Binder substitutions against a CRISPR-associated protein

The starting design is an 84-residue minibinder modelled against a CRISPR-associated protein, or possibly one domain of it. All structures and outcomes here are computed predictions, with no experimental check.

Target sequence: MTSLTVTAHLDSPIIGDLGPLDSVLAWACHQEATRAGQEVPPITPEHCHDFDLPLEKWEIGGYWGWCTSAPLDTPHHYSSVEIRRRPAATAMSIYTSDREHHNGLGPTKARNVTLSAQHYPSVSWHVEATDHGRLQALLGYVTHLGARHRNGFGHITQWETQLGPKGGWIKRPLPARHGTTRRVRAPYWHPTERTPCT

Starting binder: MRKRLASLLYSESYYSYPAGDSSDRVMDVLEGDDDDDDDDDDDGERLARELAAVLTPREREELAVQLEAMDDPDGAAVAAFLRQ

In silico complex, binder last:
């Protein structure tokens, strides 16, 4: 068991929100299983699969999760970025009649999509690791954070692990008598395992 | 509808696991050519057909679970159509 700070160093902004590191590690486990040709159980409203992550577990009030903090960083600024939408069909369709209205009806409409991008030099988490080597191996599957990685968003130049504070993982939503109802571990969108958290 | 659903899916919990190839295909549909100028009365059903065309049956069911978990009536409607 080792208290670590895990850092992703970034050279492009992030689209969407970030969660605790277990969401990233579970994604890596899913990628590893898929590449190995292993069957991962499907997600249903009643059940989702818990991968065996190289993190300690916490247990509070009959709920359990992984000893990982939420992201420790906030973006230092936001920008608007554009991604090119799919162009109309062929180059010949560029010359289509003006029957195609300026509202972009049909396949000849082209316009950029504007997204809010979050700028971080790096993003860090505090964790309690059960297997540092396995942790590093899983992080190796992860080249991007957030959404739109095929457009280059959230590109990670380096993962770094270093000794971190004992108990630093508690900087996250945890079960409480009152608070916002949240899922307590990845996948955080799933309807099960939700409880008030502070 | 499409832009709002995309925003909800970009939320903290929705793009990390099981993120990856299907997530980008979903976002391409939601942010594609028809995203903000369409007021067709079957918009949710058409969206579900477009999504189904780029997803496997397993991916459709998983997206439907995710959309229902959002506590949003448009998400629930699209999820219902995906399961048809």
């Amino acid at each position: 068991m080792t208290s670590l700070t895990v850092t992703a160093h970034l050279d492009s902004p992030i689209i969407g929100d970030l969660g605790p590191l277990d969401s990233v590690l579970a994604w890596a486990c899913h990628q590893e299983a898929t590449r190995a040709g292993q069957e991962v159980p499907p997600i249903t409203p009643e059940h989702c699969h818990d991968f065996d992550l190289p993190l300690e577990k916490w247990e509070i009030g009959g709920y359990w999760g992984w000893c990982t903090s939420a992201p420790l960083d906030t973006p230092h600024h936001y920008s608007s970025v554009e991604i090119r939408r799919r162009p109309a069909a062929t180059a010949m369709s560029i010359y289509t009649s003006d029957r195609e209205h300026h509202n972009g009806l049909g396949p000849t409409k082209a316009r950029n999509v504007t997204l809010s991008a979050q700028h971080y030099p790096s993003v860090s988490w505090h964790v309690e690791a059960t297997d540092h080597g396995r942790l590093q191996a899983l992080l190796g599957y992860v080249t991007h954070l957030g959404a739109r990685h095929r457009n280059g968003f959230g590109h990670i130049t380096q993962w770094e692990t270093q000794l971190g504070p004992k108990g630093g993982w508690i900087k996250r939503p945890l079960p409480a008598r009152h608070g916002t109802t949240r899922r307590v571990r990845a996948p955080y969108w799933h309807p099960t395992e939700r409880t008030p958290c502070t | 509808m499409r832009k709002r659903l995309a925003s909800l899916l970009y939320s903290e919990s929705y793009y990390s696991y099981p993120a990856g190839d299907s997530s980008d295909r979903v976002m391409d549909v939601l942010e594609g050519d028809d995203d903000d100028d369409d007021d067709d009365d079957d918009d949710g059903e058409r969206l579900a057909r477009e999504l189904a065309a780029v997803l496997t049956p397993r991916e459709r069911e998983e997206l439907a679970v995710q959309l229902e978990a959002m506590d949003d009536p448009d998400g629930a409607a699209v999820a219902a159509f995906l399961r048809q």

The binder's first helix sets Tyr10 against target Ile15, Gly16 and Ala147, and the following loop reaches target Trp27 and His30. Acidic residues on the second helix pair with target Arg148 and Arg150, while the fourth helix lies along target residues 39–45 and Trp189. Each candidate is compared with the parent sequence, the best design so far. Substituted positions always belong to the binder.

1. What does E12V/A19T do, given that Glu12 has no steady target contact and Ala19 hydrogen-bonds through its backbone to target Trp27? The prediction is about level, so the parent sequence stays. Val12 rests against target Trp189, but Thr19 loses the Trp27 bond. The gain and loss may offset each other.

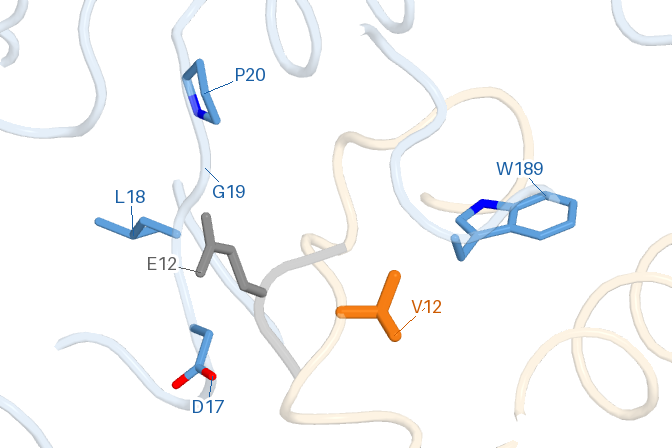
E12V near target Asp17, Leu18 and Trp189, with the old side chain gray, the new one orange and target residues blue. These views use one predicted model apiece and draw its polar contacts as dashes; some don't hold up in repeat predictions, and the text doesn't count them.

2. Tyr17 nestles among target Ala26, Trp27, His30, Phe51 and Pro187, while Asp37 has no lasting contact. How does Y17M/D37N fare? The score is essentially unchanged, and neither substitution is kept. Met17 only grazes target Trp189, and Asn37 stays free. The contacts do not explain why leaving that aromatic cluster costs so little.

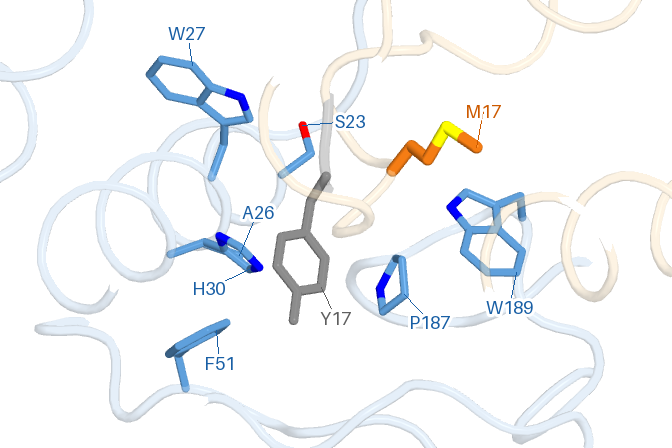
Y17M with target Trp27, His30, Phe51 and Trp189.

3. Tyr15 lies against target Leu18 and Gly146, and Asp24 forms a salt bridge with target Arg150. What follows from Y15P/D24E? This candidate comes out ahead in the prediction and becomes the parent sequence. Pro15 fits against target Val24, Trp27 and Leu145, with a backbone hydrogen bond to Ser23. Glu24 hydrogen-bonds to the target backbone from Arg148 to Arg150. Proline may steady the loop on a hydrophobic patch, and glutamate's extra reach may help, but their contributions cannot be separated.

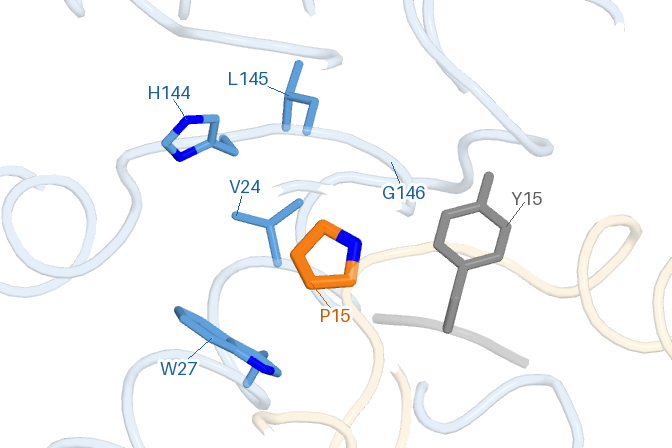
Y15P with target Val24, Trp27 and Leu145, the old binder laid onto the new pose.

4. How does S11V/Q66M compare, where Ser11 brushes target Asp17 and Gln66 leans on target Trp189? It is predicted to bind worse and is dropped. Both new residues keep similar contacts, but binder Tyr14, Pro15 and Glu24 lose hydrogen bonds to target Asp17, Ser23 and Arg148, respectively. Branched valine might disturb the neighboring loop, though Met66 could also be responsible.

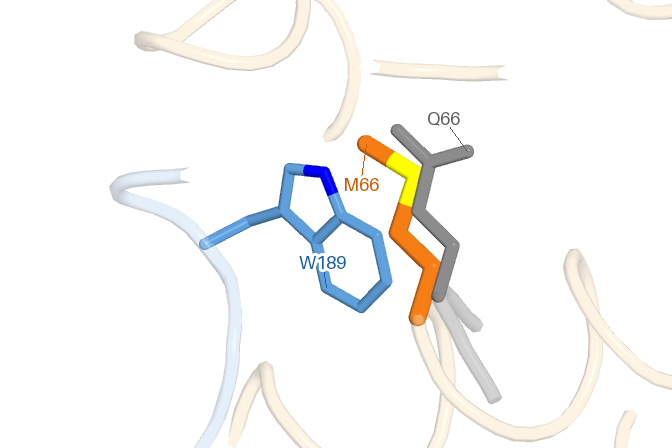
Q66M beside target Trp189.

5. Met27 makes a backbone hydrogen bond to target Arg148, and Gln66 still meets target Trp189. What is the effect of M27L/Q66F? The pair is computed to be favorable, giving a new parent sequence. Leu27 keeps the bond, and Phe66 lies against Trp189, now joined by binder Met70. Binder Tyr10 adds packing against target Arg148, although Tyr14 and Pro15 each lose a hydrogen bond. An aromatic partner plausibly suits tryptophan, but leucine may share the credit.

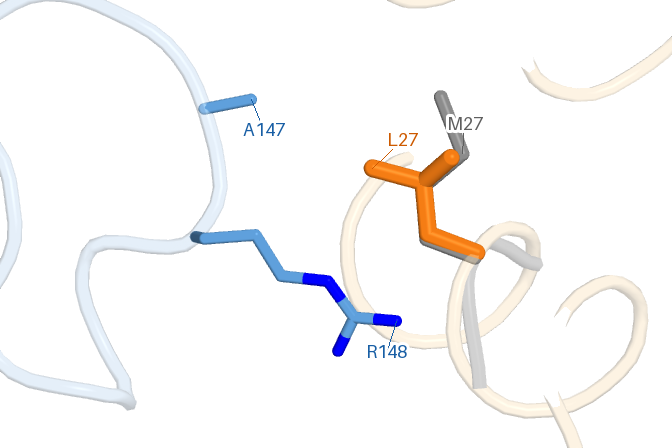
M27L with target Ala147 and Arg148.

6. Glu31 touches target Val113 and pairs with target Arg148, whereas Leu47 has no steady partner on the target. Does E31D/L47I change the prediction? Hardly, and the parent sequence stands. Asp31 preserves both interactions, and Ile47 stays off the interface. Either length of acidic side chain appears able to reach the arginine.

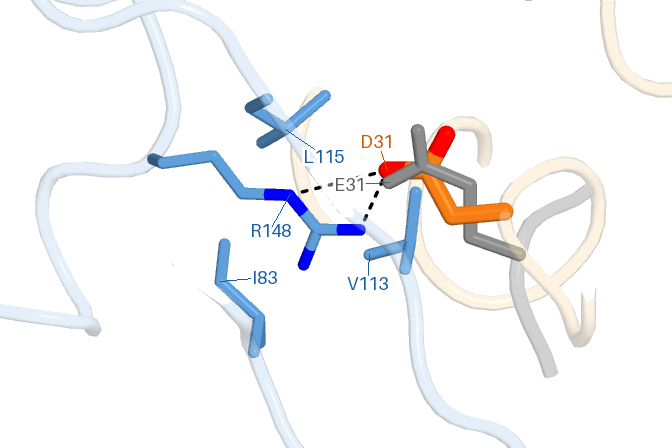
E31D with target Val113, Leu115 and Arg148.

7. What happens with S16G/G32E, when Ser16 skims target Ser23 and Trp27, and Gly32 skims target Arg85 and Arg86? The candidate scores about the same and is not adopted. Gly16 remains marginal, and Glu32 finds no lasting partner despite the nearby arginines. Neither side chain seems to contribute much.

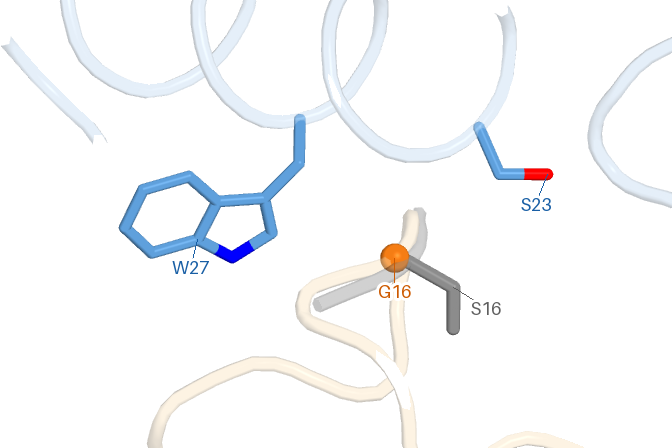
S16G near target Ser23 and Trp27.

8. Tyr10 contacts target Ile15, Gly16, Leu115 and Ala147, and hydrogen-bonds to target Asp17 and Arg148. Ala19 now has no steady contact. Where does Y10E/A19N land? It falls behind in the prediction and is set aside. Glu10 forms a salt bridge with Arg148 but loses Gly16, Leu115 and the backbone pairing with Asp17, while Asn19 stays unengaged. Binder Asp28 also loses its bridge to Arg148. The new charge probably cannot replace the ring's packing and may compete for the arginine.

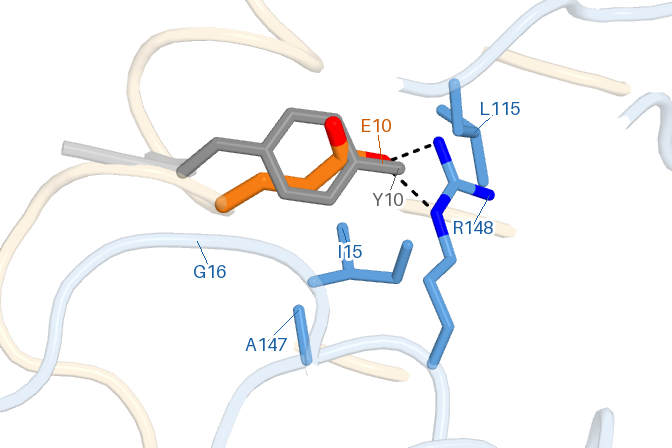
Y10E with target Ile15, Gly16, Leu115, Ala147 and Arg148.

9. Glu61 lightly touches target Ile43 and Pro45, and Met70 rests on target Trp189. How does E61K/M70R perform? The computed result is roughly a tie, leaving the parent sequence in place. Lys61 has no steady contact. Arg70 keeps the packing and hydrogen-bonds to the Trp189 backbone, but sits near target Arg194, where repulsion may cancel the benefit.

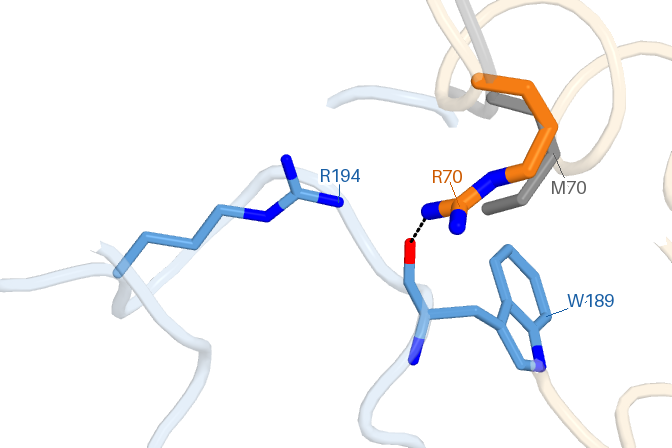
M70R with target Trp189 and Arg194.

10. Glu12 now lies against target Trp189, and Glu62 against target Ile43. What comes of E12F/E62I? This candidate is far inferior by the score and is discarded. The model cannot place it confidently, so its contacts are unknown. Both substitutions trade a flexible acid for a bulky hydrophobic group, which might crowd the interface, but the cause is unresolved.

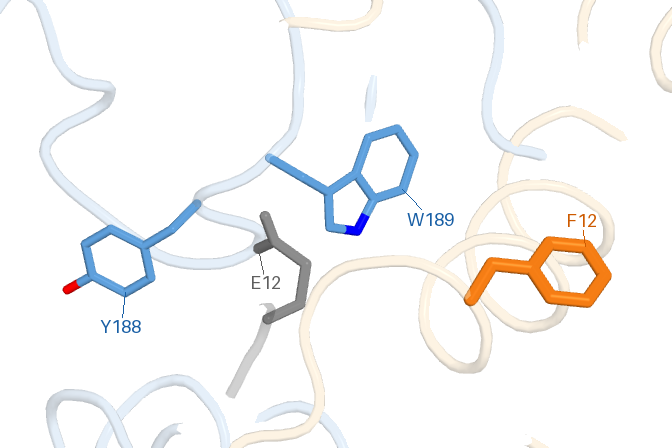
E12F with target Tyr188 and Trp189, the variant laid onto the earlier design's pose.

11. What about E31I/A69D, with Glu31 meeting target Val113 and Arg148, and Ala69 touching target Pro191? The pair is computed to be strongly unfavorable and is not kept. No reliable binding arrangement emerges. Isoleucine cannot form the salt bridge that Glu31 and Asp31 both make, and Asp69 brings charge to a nonpolar contact. Either could account for the decline.

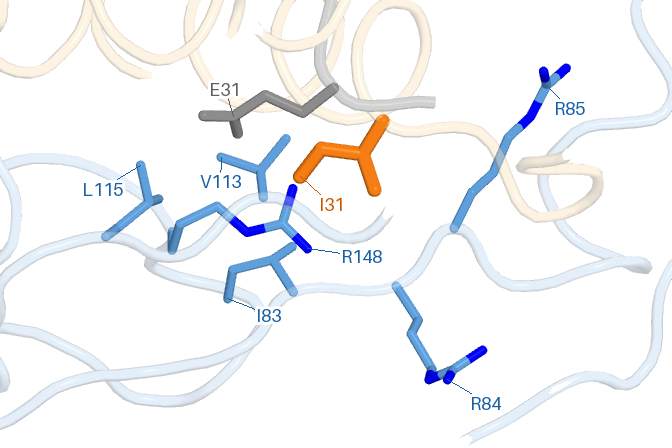
E31I with target Arg85, Val113, Leu115 and Arg148.

12. Tyr17 now sits among target His30, Val40, Ile43 and Phe51, and Phe66 covers part of target Trp189. How does Y17F/F66V turn out? It is predicted to bind much worse, so the parent sequence remains. Phe17 leaves its site for Trp189, Val66 still touches Trp189, and binder Pro18 loses target Ile43 and Trp189. Since Met17 also left that site with little cost in the starting design, the smaller residue at 66 may matter, though neither substitution is isolated.

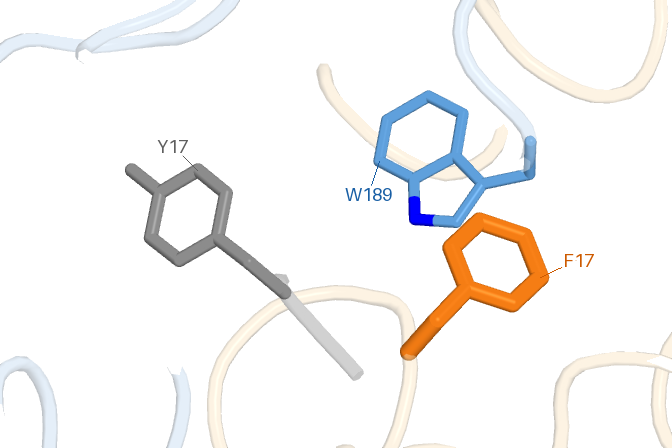
Y17F with target Trp189, the old binder laid onto the new pose.

13. Tyr10 occupies its site by target Ile15 and Arg148, while Val65 fits against target Ile43, Thr44, Pro45 and Trp189. What does Y10E/V65Y yield? It comes out far behind in the prediction and is dropped. Its placement is too uncertain to assign contacts. Y10E also appears in candidate 8, and the steeper fall here suggests that tyrosine may be too large for position 65.

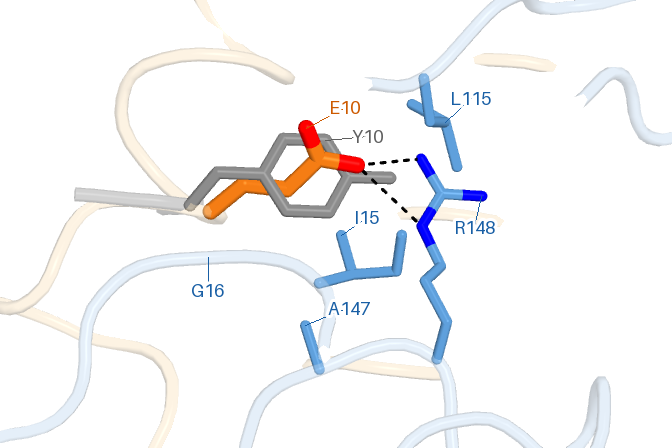
Y10E with target Ile15, Leu115, Ala147 and Arg148.

14. Arg58 hydrogen-bonds to the backbone of target Val40 and Pro41 and lies along Pro42, while Phe66 meets target Trp189. What is the result of R58E/F66L? The candidate is inferior by the score and is not carried forward. The binder shifts, and Glu58 only brushes Pro42. Leu66 retains Trp189, but binder Met70 loses it. Glutamate cannot donate hydrogen bonds to backbone carbonyls as arginine does, which may explain the shift, although losing the aromatic ring could contribute.

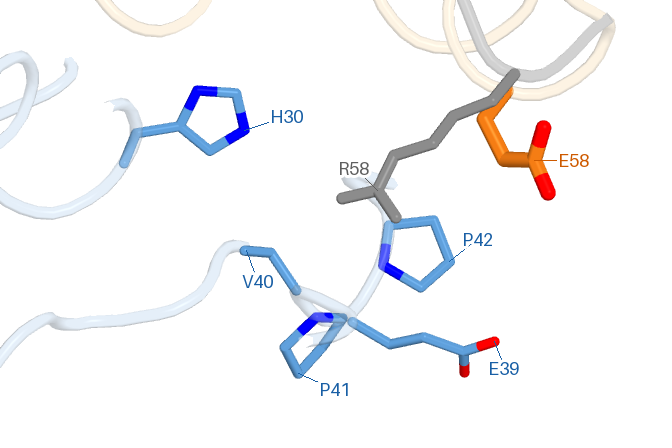
R58E with target Glu39, Val40, Pro41 and Pro42.

15. Ser16 grazes target Ser23 and Trp27, and Val65 is set against target Ile43, Thr44, Pro45 and Trp189. How does S16N/V65I compare? Predicted binding is about equal, and the parent sequence is retained. Asn16 stays peripheral, and Ile65 keeps the same partners, suggesting room for a slightly larger branched side chain.

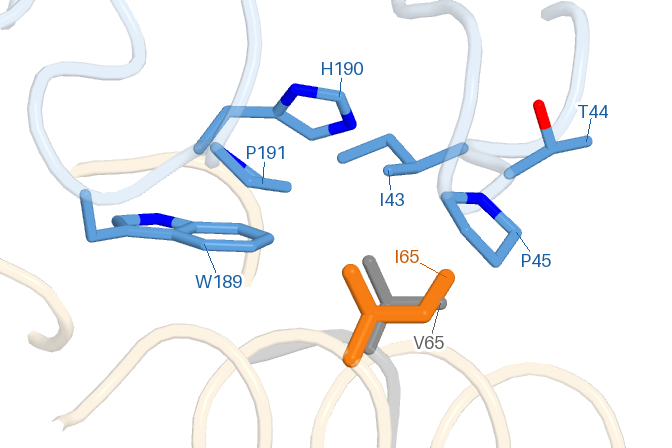
V65I with target Ile43, Thr44, Pro45 and Trp189.

The best design overall is candidate 5, which carries Y15P/D24E/M27L/Q66F. It is predicted to bind far better than the starting design, with a confidently modelled interface.

Final binder: MRKRLASLLYSESYPSYPAGDSSERVLDVLEGDDDDDDDDDDDGERLARELAAVLTPREREELAVFLEAMDDPDGAAVAAFLRQ

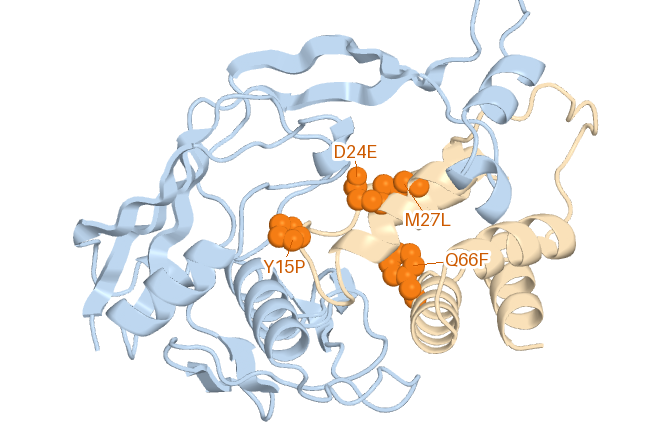
The final complex, with the target pale blue, the binder pale orange and side chains that differ from the start as orange spheres.

For this target, the predictions favor tyrosine at binder position 10, beside target Ile15 and Arg148, and proline at 15, against target Val24, Trp27 and Leu145. The target's Arg148–Arg150 region suits acidic partners: binder Glu24, Asp28 and either acid at 31, with Leu27 alongside. On the fourth helix, the favored pattern is Arg58 to bond with the target backbone, valine or isoleucine at 65, and Phe66 against target Trp189. Binder position 16 appears tolerant, and 70 accepts methionine or arginine.

The predictions disfavor candidates with an acid at 10, 58 or 69, isoleucine at 31, tyrosine at 65, an aliphatic residue at 66, or the E12F/E62I pair. Y17F and S11V also warrant caution. Because every substitution comes paired with another, these preferences for individual positions remain inferences.